Client: The target is the head-to-tail stopper: MNAADAIAAAWFVWPVSVQRHAGEGPYEPAFDPAVTVLGKITTKRKLVKAADGSEVISEARVSMHVNTLTIPVGSLVTFPPEFGGRTAVVLAEQRHDDGNGLTPNFYSIDLT

My starting nanobody, numbered sequentially like the target, is: QVQLVESGGGLVQAGGSLRLSCAASGSIGFIAEMGWYRQAPGKQRELVATITSSGTINYADSVKGRFTISRDNAKNTVYLQMNSLKPEDTAVYYCRHLILRGRLGYDYWGQGTQVTVSS

Folding the sequences together gives this model.
Amino acid sequence: MNAADAIAAAWFVWPVSVQRHAGEGPYEPAFDPAVTVLGKITTKRKLVKAADGSEVISEARVSMHVNTLTIPVGSLVTFPPEFGGRTAVVLAEQRHDDGNGLTPNFYSIDLT
Amino acid sequence: QVQLVESGGGLVQAGGSLRLSCAASGSIGFIAEMGWYRQAPGKQRELVATITSSGTINYADSVKGRFTISRDNAKNTVYLQMNSLKPEDTAVYYCRHLILRGRLGYDYWGQGTQVTVSS
Repeated sequence: MNAADAIAAAWFVWPVSVQRHAGEGPYEPAFDPAVTVLGKITTKRKLVKAADGSEVISEARVSMHVNTLTIPVGSLVTFPPEFGGRTAVVLAEQRHDDGNGLTPNFYSIDLT
Repeated sequence: QVQLVESGGGLVQAGGSLRLSCAASGSIGFIAEMGWYRQAPGKQRELVATITSSGTINYADSVKGRFTISRDNAKNTVYLQMNSLKPEDTAVYYCRHLILRGRLGYDYWGQGTQVTVSS
């Protein structure tokens, strides 16, 4: 078990439903079917840069295994009931991978 | 700008019913989710019910079987039918719309409507 797998087993225990942004239709956005991803949920307001460079307030962050398939900006994430059960939109995403395995590697998204 | 206006709150006896409405107006984009939340004094705001653009519905366990959420897409309006009301349902009820414009998401909240259930 490498460090990323050990971190995932210890910290990423909350199921979130993810619908990845799949493109824009003529009248509405398109999404992939929902899938469940395990993560660590942090409900803390923070200022983040959105994809257009503007500063926006994030209400939550989900941290996941470093090898999680990218969850693009504009994707939908639904929290489990323990965290209010709401659906939020991905504002920003970051992959924390130092390439050497000596520090914790993970994937995170900031949400509305 | 989007404005949400709730209506239908009030005082009702336990066992009674109320129907809440929330109408959206303004520059409305794609509404990915509509929902109802409530906040009793001294408590955190909690989810009551949500309905997505695809029709997927979620209820808090405390209201399942008593409350019904529905939407009228032509009017950009979400409803909450509340039956078999209990004193513990007393709260300010807030309407929420999750609106997408391109890849950006925006939360809009109504001003809240008071629901008071007397024993």

Consultant: All the structures and binding outcomes here are computed, not measured.

Client: How would you categorise binder mutation D107->N: affinity-enhancing, reducing or neutral?

Consultant: D107, in CDR3, has no steady target contact. The mutation is predicted to reduce affinity, so the start remains the working design. No reliable pose emerges, which target contacts don't explain.

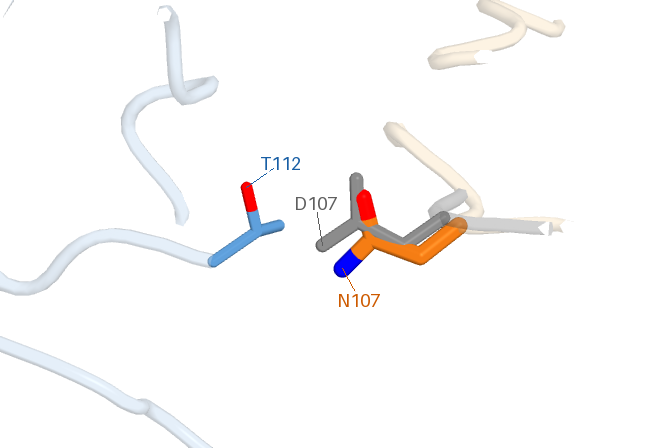
D107->N near target T112, with the old side chain gray, the new one orange and the target blue. These views use one predicted model apiece and draw its polar contacts as dashes; the description keeps to bonds found in a majority of the models.

Client: Is A32->P worth pursuing for binding?

Consultant: A32, in CDR1, rests against target L76. Yes, predicted binding improves, and this becomes the working design. Proline keeps that contact, while binder L104 gains target D52 and binder L100 loses target L76. Proline may stiffen the loop in a useful shape.

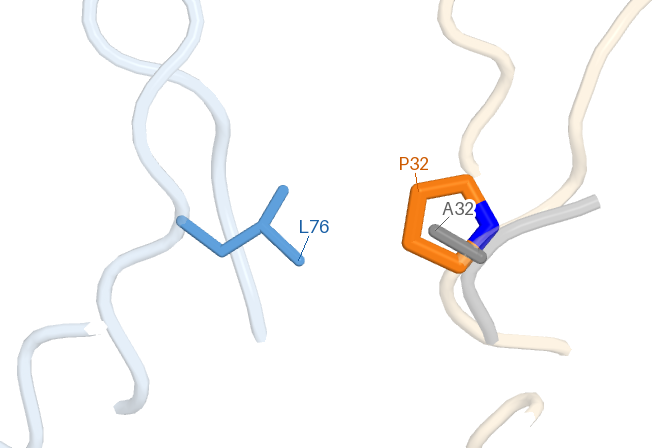
A32->P beside target L76.

Client: Is E33->N worth synthesizing for tighter binding?

Consultant: E33, in CDR1, hydrogen-bonds to the side chain and backbone of target T87. No, it is expected to bind far worse. The pose becomes uncertain; shorter, neutral asparagine probably cannot reproduce those bonds.

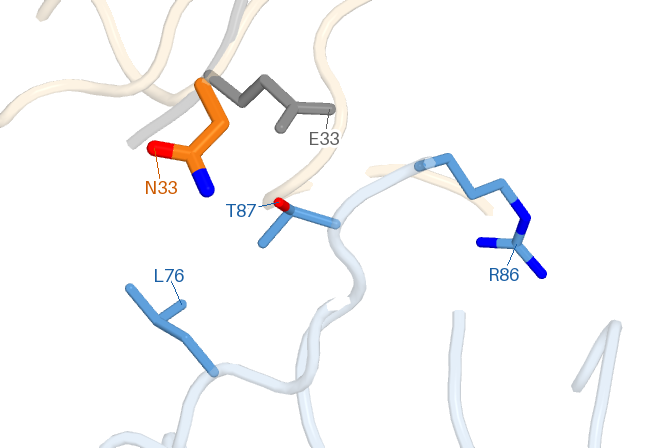
E33->N laid onto the earlier pose, with target L76, R86 and T87.

Client: If built, would E33->K + L100->I + R103->K beat the working design?

Consultant: E33 holds target T87. In CDR3, L100 touches target P29, F31 and V89, while R103 lies against target H21, V73 and G74 and hydrogen-bonds to V73's backbone. The candidate is predicted to fall far short, with no dependable pose. Reversing E33's charge is a plausible cause, but no mutation is isolated.

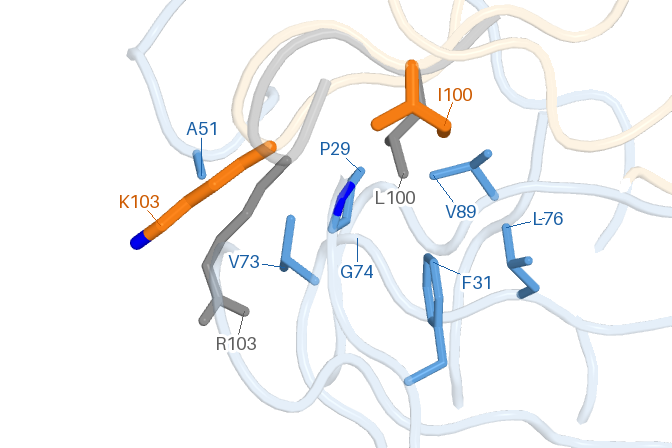
L100->I + R103->K on the earlier pose, with target F31, V73 and V89.

Client: Which binds more strongly, Y106->A or the working design?

Consultant: Y106, in CDR3, only grazes target T112. The candidate is modelled as far stronger and is carried forward. Alanine grazes the same residue, so contacts don't explain the gain; perhaps removing the ring lets the loop settle.

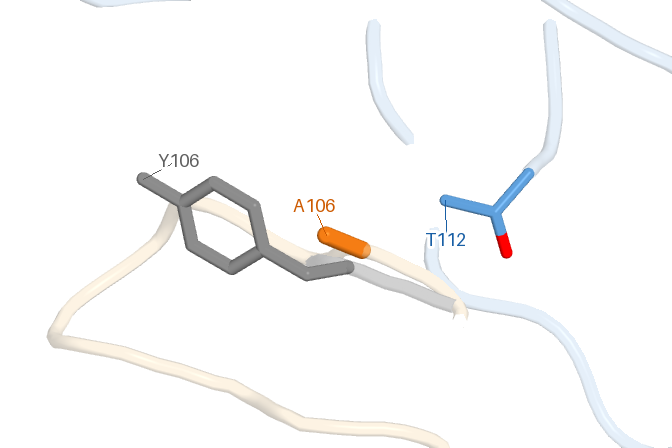
Y106->A near target T112.

Client: How would you categorise R96->Q?

Consultant: R96, in CDR3, hydrogen-bonds to target T87's backbone but sits near the similarly positive target R86. It is strongly affinity-reducing in the prediction, leaving no convincing pose. Any relief from repulsion seems outweighed, possibly by upset charge balance within the binder.

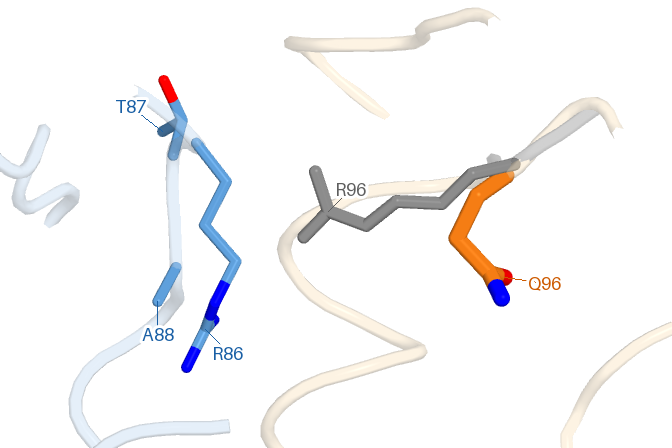
R96->Q on the earlier pose, with target R86, T87 and A88.

Client: Is L98->V + G102->S + G105->S, all in CDR3, worth pursuing?

Consultant: L98 covers target T87, A88 and V89; G102 brushes target H21 and E24, and G105 target V89, L91 and T112. No, computed binding is far worse, and placement is uncertain. Valine may lack reach, or the serines may crowd the loop.

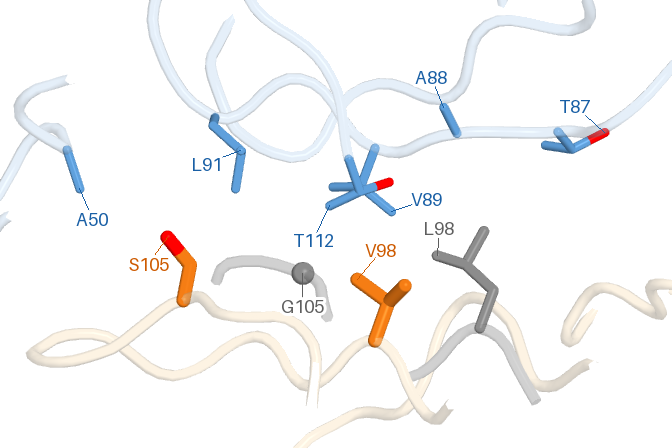
L98->V + G105->S with target T87, A88, V89 and T112.

Client: For tighter binding, should I synthesize R103->M?

Consultant: R103 contacts target H21, V73 and G74. No, it is predicted to bind worse. Methionine still meets target H21 and V73, but loses G74 and the hydrogen bond to V73's backbone, suggesting that arginine's polar tip matters.

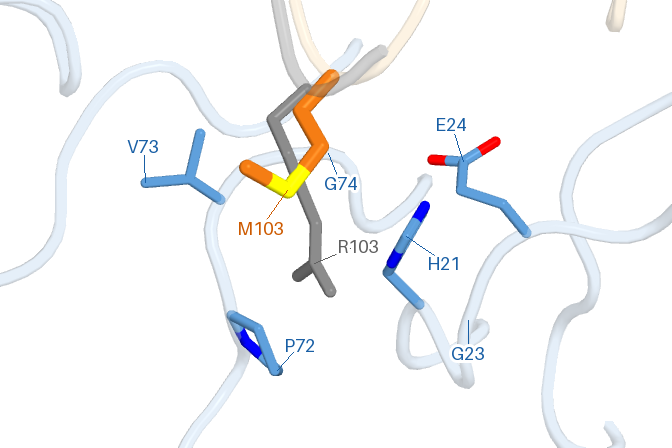
R103->M with target H21, V73 and G74.

Client: Would F30->Y, once built, beat the working design?

Consultant: F30, in CDR1, lies against target E28, P29 and F31. Probably not; they are modelled as about even, so F30 stays. Tyrosine keeps those contacts, and its hydroxyl apparently adds little.

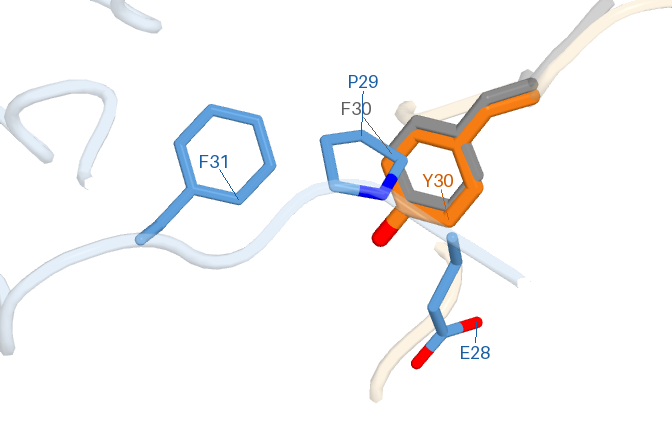
F30->Y with target E28, P29 and F31.

Client: How does R96->Q + R101->K + D107->N rank against the working design?

Consultant: R96 bonds to target T87 near R86, CDR3's R101 has no steady contact, and D107 now skims target R86 and T112. The candidate is predicted to be stronger and becomes the working design. Q96 and K101 make no steady contact, and N107 skims the same pair. Binder L47 shifts from target G85 to R86, and binder N58 gains a hydrogen bond to target G84's backbone.

R96->Q and D107->N each hurt alone in earlier backgrounds. Their original charges may balance, so that removing both avoids stranding either, though R101->K could also contribute.

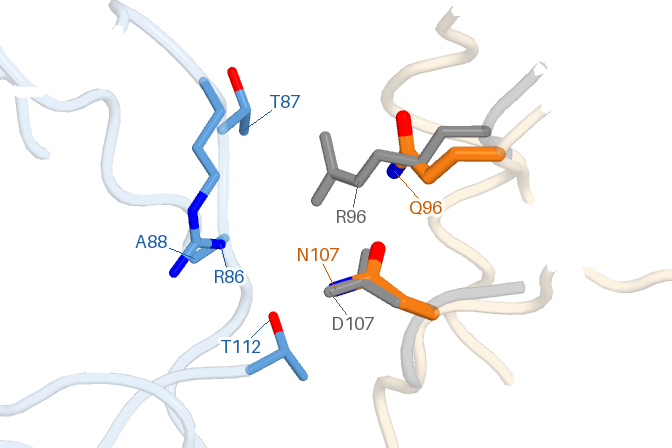
R96->Q + D107->N with target R86, T87 and T112.

Client: Is N107->E affinity-enhancing, reducing or neutral?

Consultant: N107 lightly touches target R86 and T112. Predicted affinity falls sharply. Glutamate forms a salt bridge with target R86 and rests on T112, but binder N58 loses its bond to target G84. An acid here may be costly without binder R96 to balance it.

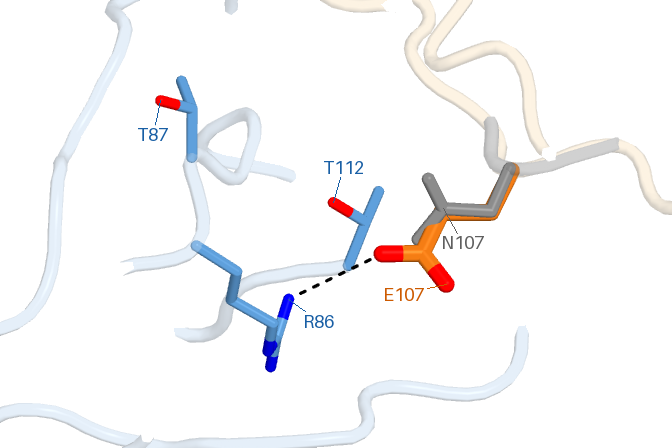
N107->E with target R86, T87 and T112.

Client: Is L100->G worth pursuing?

Consultant: L100 now leans on target F31. No, expected binding is far worse, without a trustworthy pose. Glycine probably sacrifices hydrophobic contact and loosens the loop.

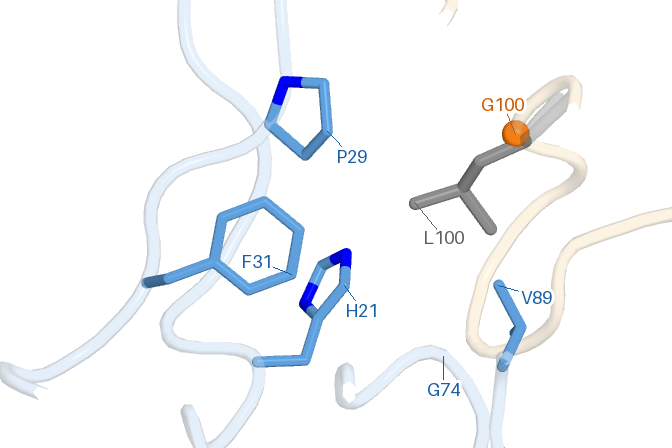
L100->G on the earlier pose, with target P29, F31 and V89.

Client: Does T52->Q merit synthesis for tighter binding?

Consultant: T52, in CDR2, just reaches target T87. Probably not; predicted binding is about unchanged, so T52 stays. Glutamine hydrogen-bonds to target T78 and T87, but displacing water and ordering a flexible side chain may cancel the benefit.

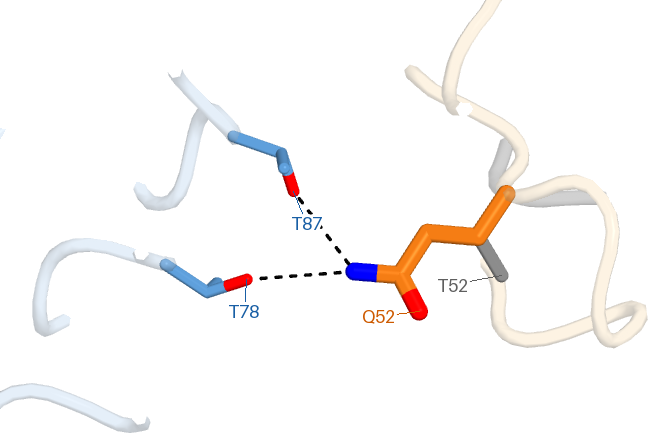
T52->Q with target T78 and T87.

Client: Assuming G105->L were built, would it beat the working design?

Consultant: G105 sits lightly against target V89, L91 and T112. No, it is predicted to fall well short, with no settled pose. There may be no room for a side chain, or the loop may need glycine's backbone freedom.

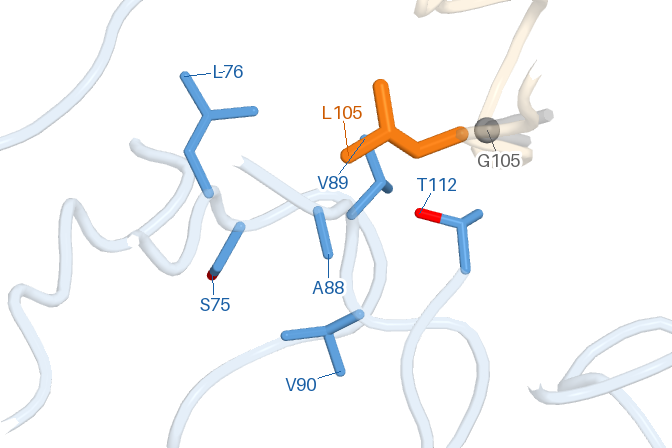
G105->L on the earlier pose, with target V89, V90 and T112.

Client: Which is stronger, N58->Y + L98->K + G105->E or the working design?

Consultant: N58, in CDR2, bonds to target G84 and touches G85. L98 covers target T87 through V89 plus T112, and G105 brushes target V89, L91 and T112. The working design is far stronger in the prediction. The candidate has no reliable placement; charges beside a largely nonpolar strand may hurt, as may losing N58's bond.

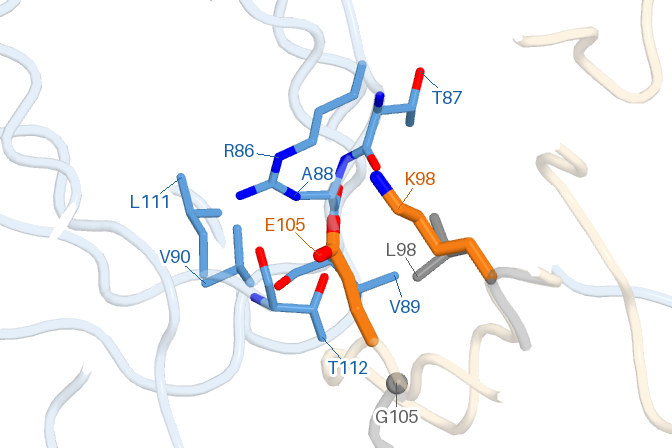
L98->K + G105->E on the earlier pose, with target A88, V89 and T112.

Client: How would you categorise F30->Q + T52->K + G105->S?

Consultant: F30 meets target E28, P29 and F31, T52 grazes target T87, and G105 skims target V89, L91 and T112. The combination is computed to reduce affinity greatly, leaving the pose unresolved. Losing the ring or the glycine could be responsible, but the effects cannot be separated.

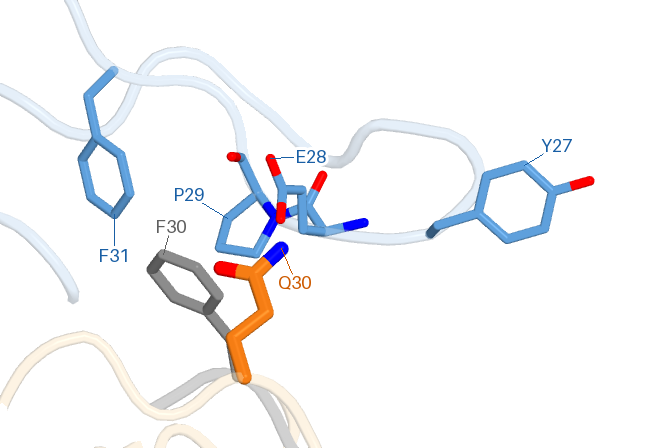
F30->Q on the earlier pose, with target E28, P29 and F31.

Client: Which design is best overall?

Consultant: The one carrying A32->P + R96->Q + R101->K + Y106->A + D107->N, predicted to bind far better than the start, with a confidently modelled interface: QVQLVESGGGLVQAGGSLRLSCAASGSIGFIPEMGWYRQAPGKQRELVATITSSGTINYADSVKGRFTISRDNAKNTVYLQMNSLKPEDTAVYYCQHLILKGRLGANYWGQGTQVTVSS

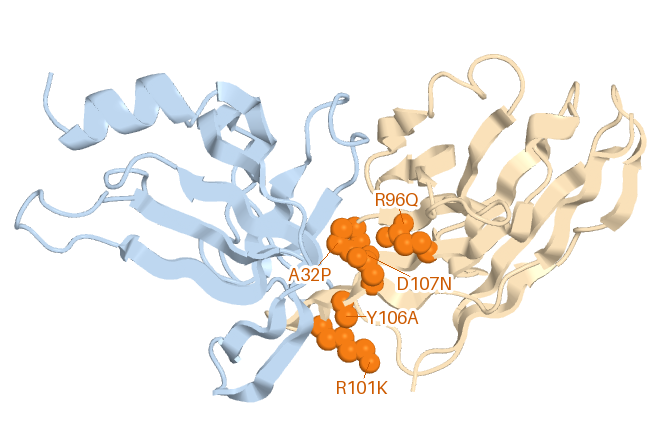
The final complex, with the target pale blue, the binder pale orange and mutated side chains as orange spheres.

Client: What does this target want from a binder?

Consultant: The predictions favor glutamate at binder position 33 to hydrogen-bond with target T87, leucine at 98 along target T87 to V89, leucine at 100 against target F31, and arginine at 103 bonding to target H21 and V73. Around these sit an aromatic ring at 30, proline at 32 against target L76, and binder L47 and N58 on the target's G84 to R86 loop.

Within the binder, they also favor glycine at 105, alanine over tyrosine at 106, and neutral amides at 96 and 107 together, seen alongside K101. They argue against neutralizing only one of that pair, adding bulk at 105, or stripping the hydrophobic and hydrogen-bonding anchors. An extra hydrogen bond or salt bridge does not by itself promise better predicted binding.